A nanobody against a DUF4440 domain-containing protein: a case study in interface design

The target is a DUF4440 domain-containing protein from Micromonosporaceae, and the binder is a nanobody of 114 residues, a single antibody domain with three variable loops (CDR1, CDR2 and CDR3).

Target sequence: MPGAHTRHTMGGKRKESRRDSAMTISAASRPVSADDQASVLRFIQKITDSWNANEAEPLCEVYADDASILLPGAILKGRPTITEWMAAAFAGKWKGTHVLGHPLEYRYITDDVLLVVTHGGAYRPGATEVPVEHAIRGMWLFIRDDSEVGWTITAYANTPVFGTIELPETHLQ

Starting binder sequence: QVQLVESGGGLVQVGGSLRLSCVVSGSVSTIFGMGWYRQAPGKRREMVADIFNNGIRFYAGSVKGRFTISRDNAKKTSYLQMNNVKPEDTGVYYCRLYSDGSYWGQGTQVTVSS

Computed backbone of the complex, before any changes:
Amino acid sequence: MPGAHTRHTMGGKRKESRRDSAMTISAASRPVSADDQASVLRFIQKITDSWNANEAEPLCEVYADDASILLPGAILKGRPTITEWMAAAFAGKWKGTHVLGHPLEYRYITDDVLLVVTHGGAYRPGATEVPVEHAIRGMWLFIRDDSEVGWTITAYANTPVFGTIELPETHLQ
Amino acid sequence: QVQLVESGGGLVQVGGSLRLSCVVSGSVSTIFGMGWYRQAPGKRREMVADIFNNGIRFYAGSVKGRFTISRDNAKKTSYLQMNNVKPEDTGVYYCRLYSDGSYWGQGTQVTVSS
Repeated sequence: MPGAHTRHTMGGKRKESRRDSAMTISAASRPVSADDQASVLRFIQKITDSWNANEAEPLCEVYADDASILLPGAILKGRPTITEWMAAAFAGKWKGTHVLGHPLEYRYITDDVLLVVTHGGAYRPGATEVPVEHAIRGMWLFIRDDSEVGWTITAYANTPVFGTIELPETHLQ
Repeated sequence: QVQLVESGGGLVQVGGSLRLSCVVSGSVSTIFGMGWYRQAPGKRREMVADIFNNGIRFYAGSVKGRFTISRDNAKKTSYLQMNNVKPEDTGVYYCRLYSDGSYWGQGTQVTVSS
């Protein structure tokens, strides 16, 4: 046992999960295979194509039934809720937009779970650039499956690349 | 083995212009885009500009309207045209390649003097 004997050492659920063979991945630096990178990128292209068509139903087929999505102003759980929200967005604030992105990082969590970080944003057709206020970084949690695409999204979140978050009125750190 | 080599840095007067180049050598399987970052002494490295595979560009607010990113795919080269430079633009400029991983150049110094 590591001797990090501080006041909260117990670490509640320690035994079983630390002894799985999956725990060995925390000690090894393992690059994501070219095949897996390529398949995830084809998946991201499918998402991009559906977004660019502004079609919520095809877009949301990529999410797991119980997926969680965190967007500015929204916390969405489950494919039906995500689909309804995105359909409303495509009828309103997302109407006519395109998206793009490229990976900054790929990392295996397990052999079948892949974390990808992306940089990108939204733009209008005919634009030559992404407006600074629409630039985002996304975090994607992919689960390998048996679908034709080979992956499903169990979690996604994004944050603006630039911008400020208003602090609470008390200004506590 | 992939290498990125920046060139074109140097001393430039406030309000002047400078053009940076970044040449990619070696075998690369897929290029998703190229970018430029910069780092002033004591500061963290910050994104300056990106150009994506479809030609769409991104600029940090601090350089928009003054800097232009472009690329020449045949030469595997990215350019950063820096116009109307300010003292705040001083720093080491790094080229970045977005591919099957993320690759960086060694950097080129830009110094803006009055």

Residues are numbered sequentially along each chain as shown, not by an antibody scheme. All structures and binding changes described here were computed by a model; none was measured in an experiment.

The first variant carried two swaps, F58H in CDR2 and G101P in CDR3. Together they were predicted to be very harmful, so the starting design remained the baseline. In that design the binder's Phe58 lay against Val130, Ala135 and Phe162 of the target, while Gly101 made only light contact with the target's Gln37. The variant could not be placed with confidence, so its new contacts are unknown. Histidine is more polar than phenylalanine and probably suits this greasy patch less well, but proline also stiffens the backbone, and the pair cannot be separated.

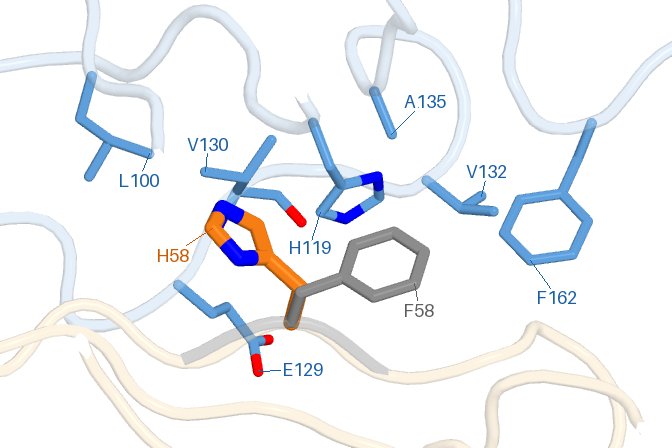
F58H, with the variant laid onto the earlier design's pose: the old side chain is gray, the new one orange, and the target's Leu100, His119, Glu129, Val130, Val132, Ala135 and Phe162 are blue. In every panel, a dashed line is a polar contact in that particular model; the discussion ignores those that don't recur across predictions.

The next variant made a single swap in CDR2, I56L. Computed binding went down, and the baseline was kept. The binder's Ile56 had packed against four target residues, Leu100, Tyr123, Thr128 and Glu129. The model gave no reliable placement for Leu56. Leucine is as large and as greasy as isoleucine but branches at a different point, so the likeliest reason is a poorer fit of shape rather than a loss of hydrophobicity.

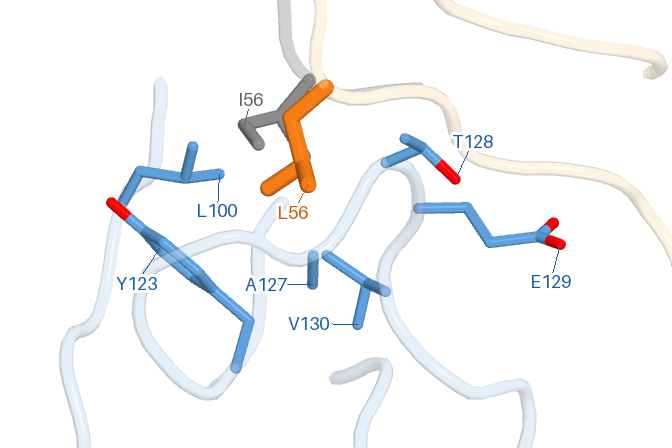
I56L beside the target's Leu100, Tyr123, Ala127, Thr128, Glu129 and Val130.

One position along, R57T replaced a long, positively charged side chain with a short, neutral one. The modelled interaction became much weaker, and the baseline stood. Arg57 of the binder had paired with the target through its backbone, hydrogen-bonding to the backbone of Thr128 and Val130. Threonine has a backbone too, so that pairing alone does not explain the drop, and the new pose was too uncertain to show whether it survived. One plausible contribution is the loss of a positive charge close to the target's acidic Glu129.

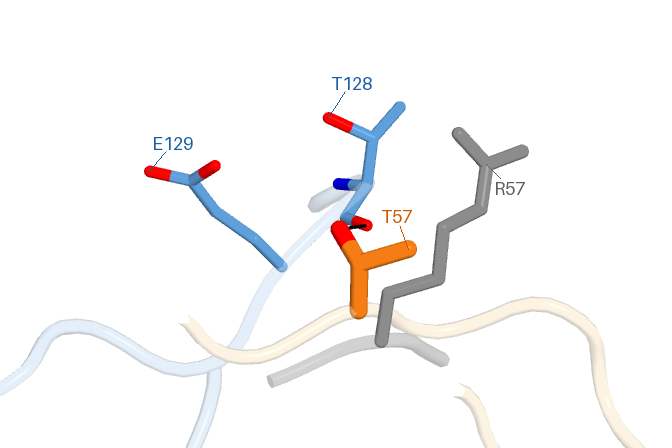
R57T beside the target's Thr128 and Glu129.

N54Y, also in CDR2, put a large aromatic ring in place of a small, neutral amide. It was inferior by the score, and by a wide margin, so nothing was carried forward. Asn54 had only brushed the target's Leu100 and Tyr123. With so little contact to lose, the harm more likely came from what was added: tyrosine is much bulkier and may not have had room. The variant's own pose was not dependable enough to confirm this.

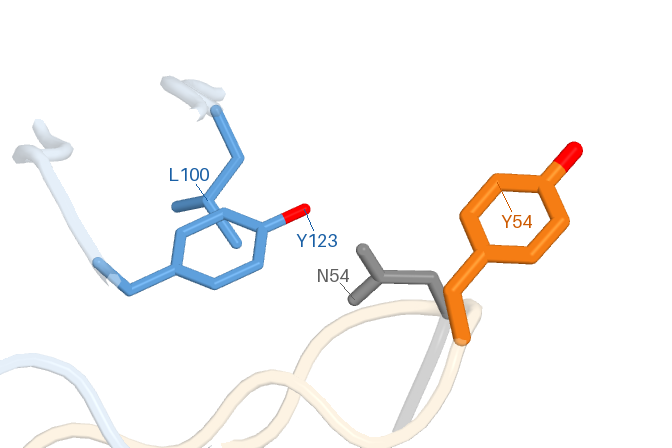
N54Y, laid onto the earlier design's pose, beside the target's Leu100 and Tyr123.

Two swaps were then combined: F58T in CDR2 and D100Y in CDR3. The pair was expected to reduce affinity greatly, and the baseline did not change. Phe58 still had its contacts with the target's Val130, Ala135 and Phe162 to lose, whereas Asp100 had touched Gln37 only lightly. No trustworthy pose emerged. Threonine is smaller and more polar than phenylalanine and would be expected to cover less of the nonpolar surface, yet the new tyrosine could equally have done damage, so the blame stays shared.

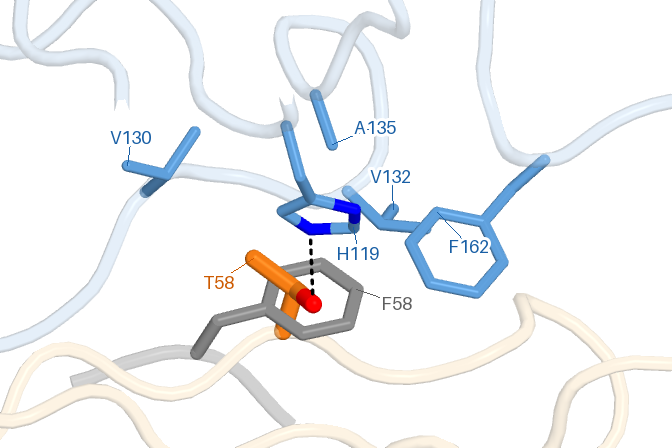
F58T beside the target's His119, Val130, Val132, Ala135 and Phe162.

R96H, in CDR3, exchanged one basic side chain for a shorter one. It was predicted to be harmless, scoring about level with the baseline, which was retained. Arg96 had made slight contact with the target's Leu104, and His96 made no steady contact at all. Elsewhere, the binder's Phe32 now also packed on His102, and Phe58 reached Leu100. Those small gains may have offset the small loss.

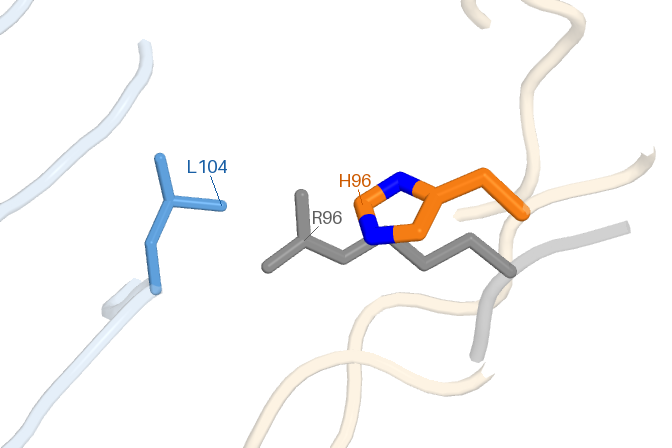
R96H beside the target's Leu104.

In CDR1, F32R swapped an aromatic ring for a long, charged chain. Computed binding fell, and the baseline held. Phe32 had rested against the target's Leu41, a nonpolar neighbor that offers nothing to a positive charge. That mismatch is a reasonable inference for the loss, although Arg32 could not be positioned with any certainty.

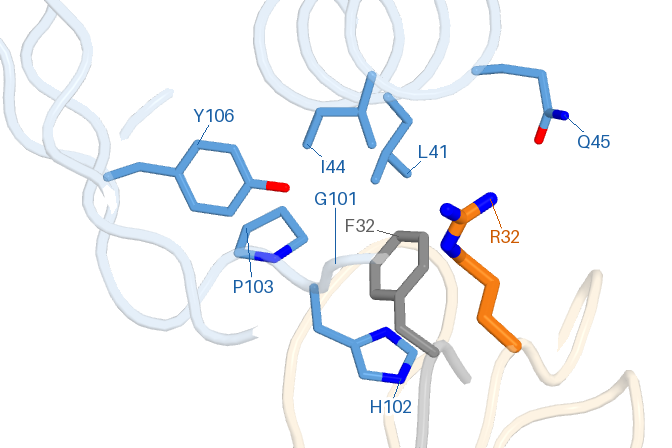
F32R beside the target's Leu41, Ile44, Gln45, Gly101, His102, Pro103 and Tyr106.

Another double variant joined Y59G in CDR2 to R96Y in CDR3. The modelled interaction got far weaker, and neither swap was kept. Tyr59 had packed on the target's Glu129, and glycine has no side chain with which to do so. Arg96 had contributed only its light touch on Leu104. The lost tyrosine is the more visible deficit, but the pose was unreliable and the added Tyr96 may have contributed too.

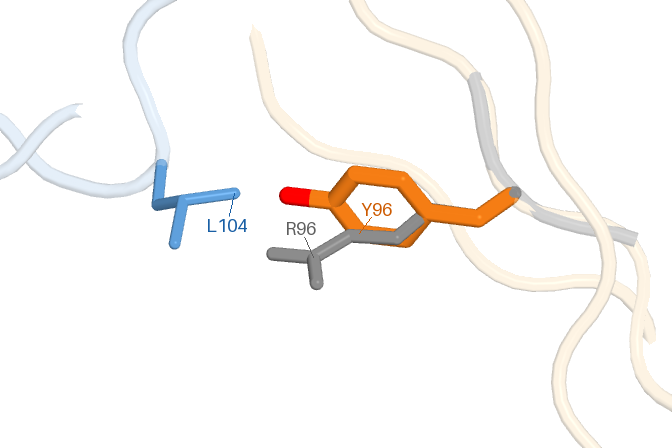
R96Y, laid onto the earlier design's pose, beside the target's Leu104.

The following variant paired R57K in CDR2 with D100V in CDR3. It was superior by the score and became the new baseline, so both swaps were carried forward. Lys57 kept the positive charge and the same backbone hydrogen bonds to the target's Thr128 and Val130. Val100 lightly touched Ala34, Gln37, Ala38 and Leu41, where Asp100 had reached only Gln37. A neutral, greasy side chain plausibly suits that largely nonpolar helix surface better than a negative charge does, though the two swaps were never tested apart.

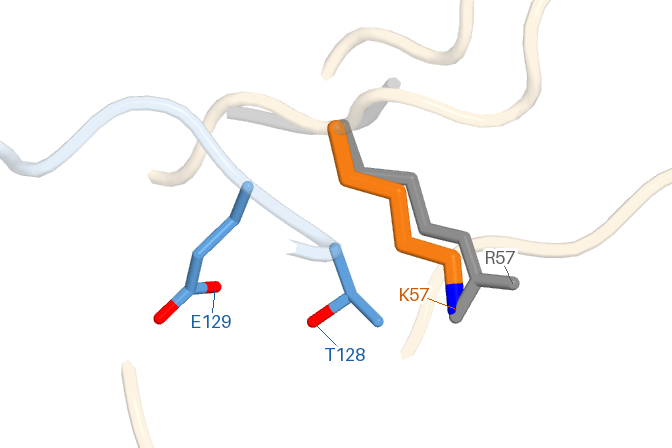
R57K beside the target's Thr128 and Glu129.

Against this new baseline, N54D changed a neutral amide to an acid of nearly the same size. It was predicted to be very harmful, and it was dropped. In the new baseline, Asn54 hydrogen-bonded to the target's Tyr123. The fate of that bond in the variant is unknown, since no firm pose was found. Because size barely changed, the added negative charge is the likeliest cause.

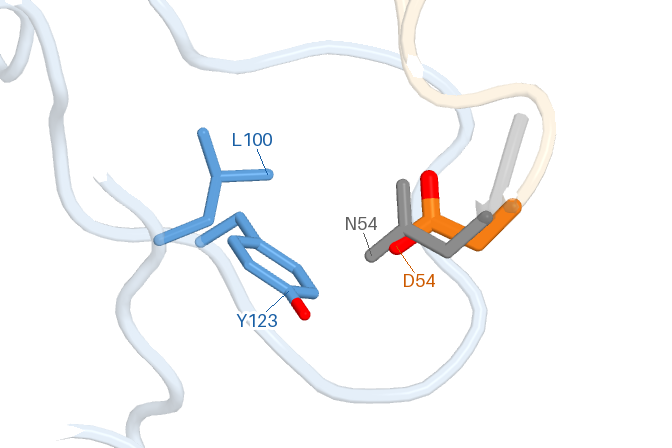
N54D, laid onto the earlier design's pose, beside the target's Leu100 and Tyr123.

F52Y, again in CDR2, added just a hydroxyl group to an aromatic ring. Despite that modest change, it was expected to reduce affinity sharply, and the baseline was unchanged. Phe52 had packed on the target's Leu100, His102 and His119. Tyr52 still packed on Leu100 and His102, added Gly101, and formed a hydrogen bond to His102, but it lost His119. The contacts do not account for so large a drop. Burying a polar hydroxyl can carry a cost, which is one possible explanation.

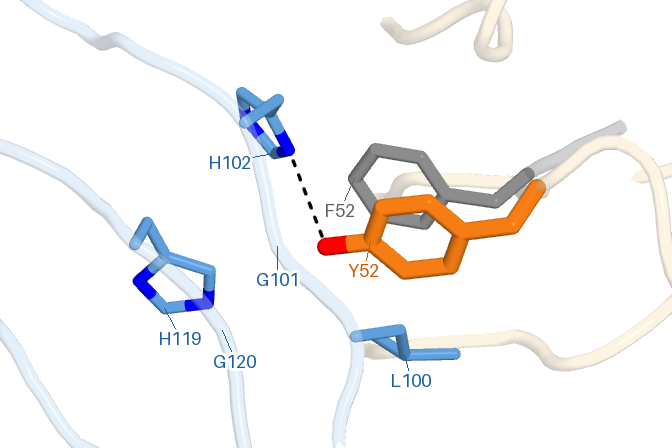
F52Y beside the target's Leu100, Gly101, His102, His119 and Gly120.

I56P returned to the position where leucine had been tried. By the score it was much inferior, and Ile56 stayed. The isoleucine still packed on the target's Leu100, Tyr123, Thr128 and Glu129, while the model was unsure where the proline variant would sit. Proline is smaller and more rigid, so it probably fills this site less well.

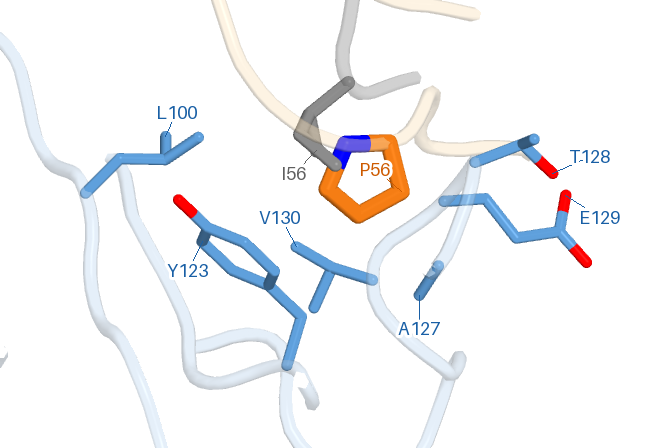
I56P, laid onto the earlier design's pose, beside the target's Leu100, Tyr123, Ala127, Thr128, Glu129 and Val130.

S99G removed a small polar side chain from CDR3. Computed binding went up, and the variant became the baseline. Ser99 had only grazed the target's Leu41, whereas the backbone of Gly99 hydrogen-bonded to Tyr106. Asp50 of the binder also came to pack on His102, while Tyr98 gave up its contact with Leu104. Glycine's small size and flexibility may have let the backbone approach Tyr106.

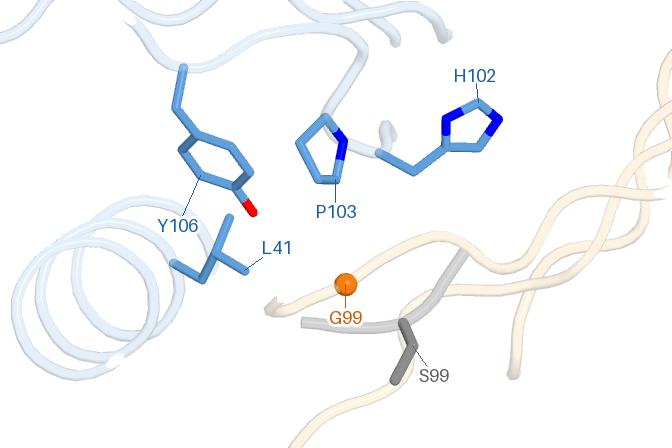
S99G beside the target's Leu41, His102, Pro103 and Tyr106.

Y59F in CDR2 and V100A in CDR3 were tested together. The modelled interaction got weaker, and both were set aside. Phe59 still packed on the target's Glu129, as Tyr59 had. Val100 had packed on Ala34, Gln37 and Ala38, but the smaller Ala100 only skimmed Gln37 and Leu41, and Gly99 lost its hydrogen bond to Tyr106. These changes point toward the valine as the greater loss, without excluding a part for the missing tyrosine hydroxyl.

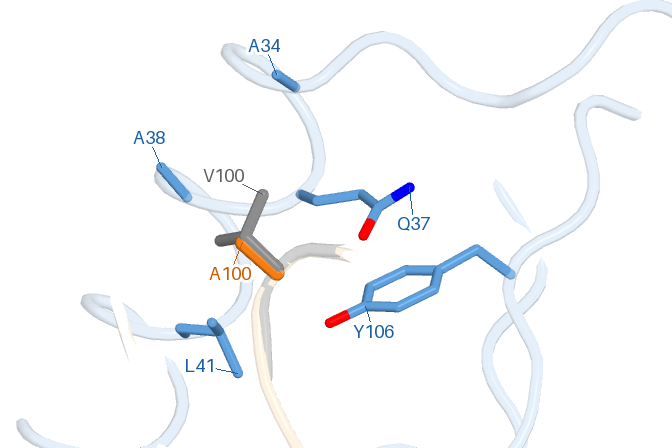
V100A beside the target's Ala34, Gln37, Ala38, Leu41 and Tyr106.

F32T revisited CDR1, replacing the aromatic ring with a small polar side chain. It was predicted to be helpful and was adopted as the baseline. Phe32 had packed on the target's Leu41 and His102; Thr32 gave up that packing and hydrogen-bonded to His102 instead. Asp50 lost its own hydrogen bond to His102. A compact, uncharged polar group may simply suit the neighborhood of this histidine better than a large ring.

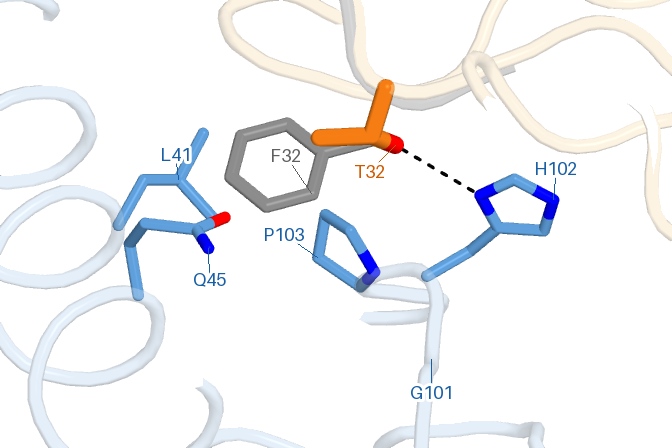
F32T beside the target's Leu41, Gln45, Gly101, His102 and Pro103.

This last variant was the best overall, with computed binding far stronger than that of the starting design. It carries four swaps: F32T, R57K, S99G and D100V.

Final binder sequence: QVQLVESGGGLVQVGGSLRLSCVVSGSVSTITGMGWYRQAPGKRREMVADIFNNGIKFYAGSVKGRFTISRDNAKKTSYLQMNNVKPEDTGVYYCRLYGVGSYWGQGTQVTVSS

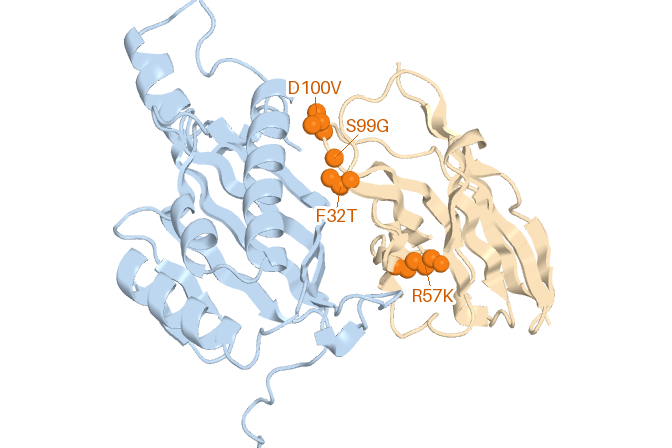
The whole final complex, with the target in pale blue, the binder in pale orange, and the side chains that differ from the start as orange spheres.

For this target, the predictions favor an interface centered on CDR2. Position 56 should stay isoleucine, which packs on Leu100, Tyr123, Thr128 and Glu129; both leucine and proline scored worse. Position 52 favors phenylalanine against Leu100, Gly101 and His102, and even tyrosine was costly. Position 54 favors asparagine, which hydrogen-bonds to Tyr123, over either a bulky ring or an acid. Position 57 seems to want a positive charge near Glu129, although lysine was tested only alongside D100V. Phenylalanine at 58, near His119, Val132 and Ala135, and tyrosine at 59, on Glu129, look worth keeping, but every change there came with a second swap.

In CDR3, glycine at 99 is favored for its backbone hydrogen bond to Tyr106. Valine at 100 appears to suit Ala34, Gln37 and Ala38, while aspartate, tyrosine and alanine look less suitable, with the doubt that belongs to paired swaps. Position 96 tolerated histidine in the original design. In CDR1, position 32 favors a small polar threonine beside His102 over phenylalanine, and arginine should be avoided. The final model also relies on Met47, Asp50, Lys64 and Tyr98, with Lys64 forming a salt bridge to Glu129; none of these was varied, so keeping them is a caution rather than a tested lesson.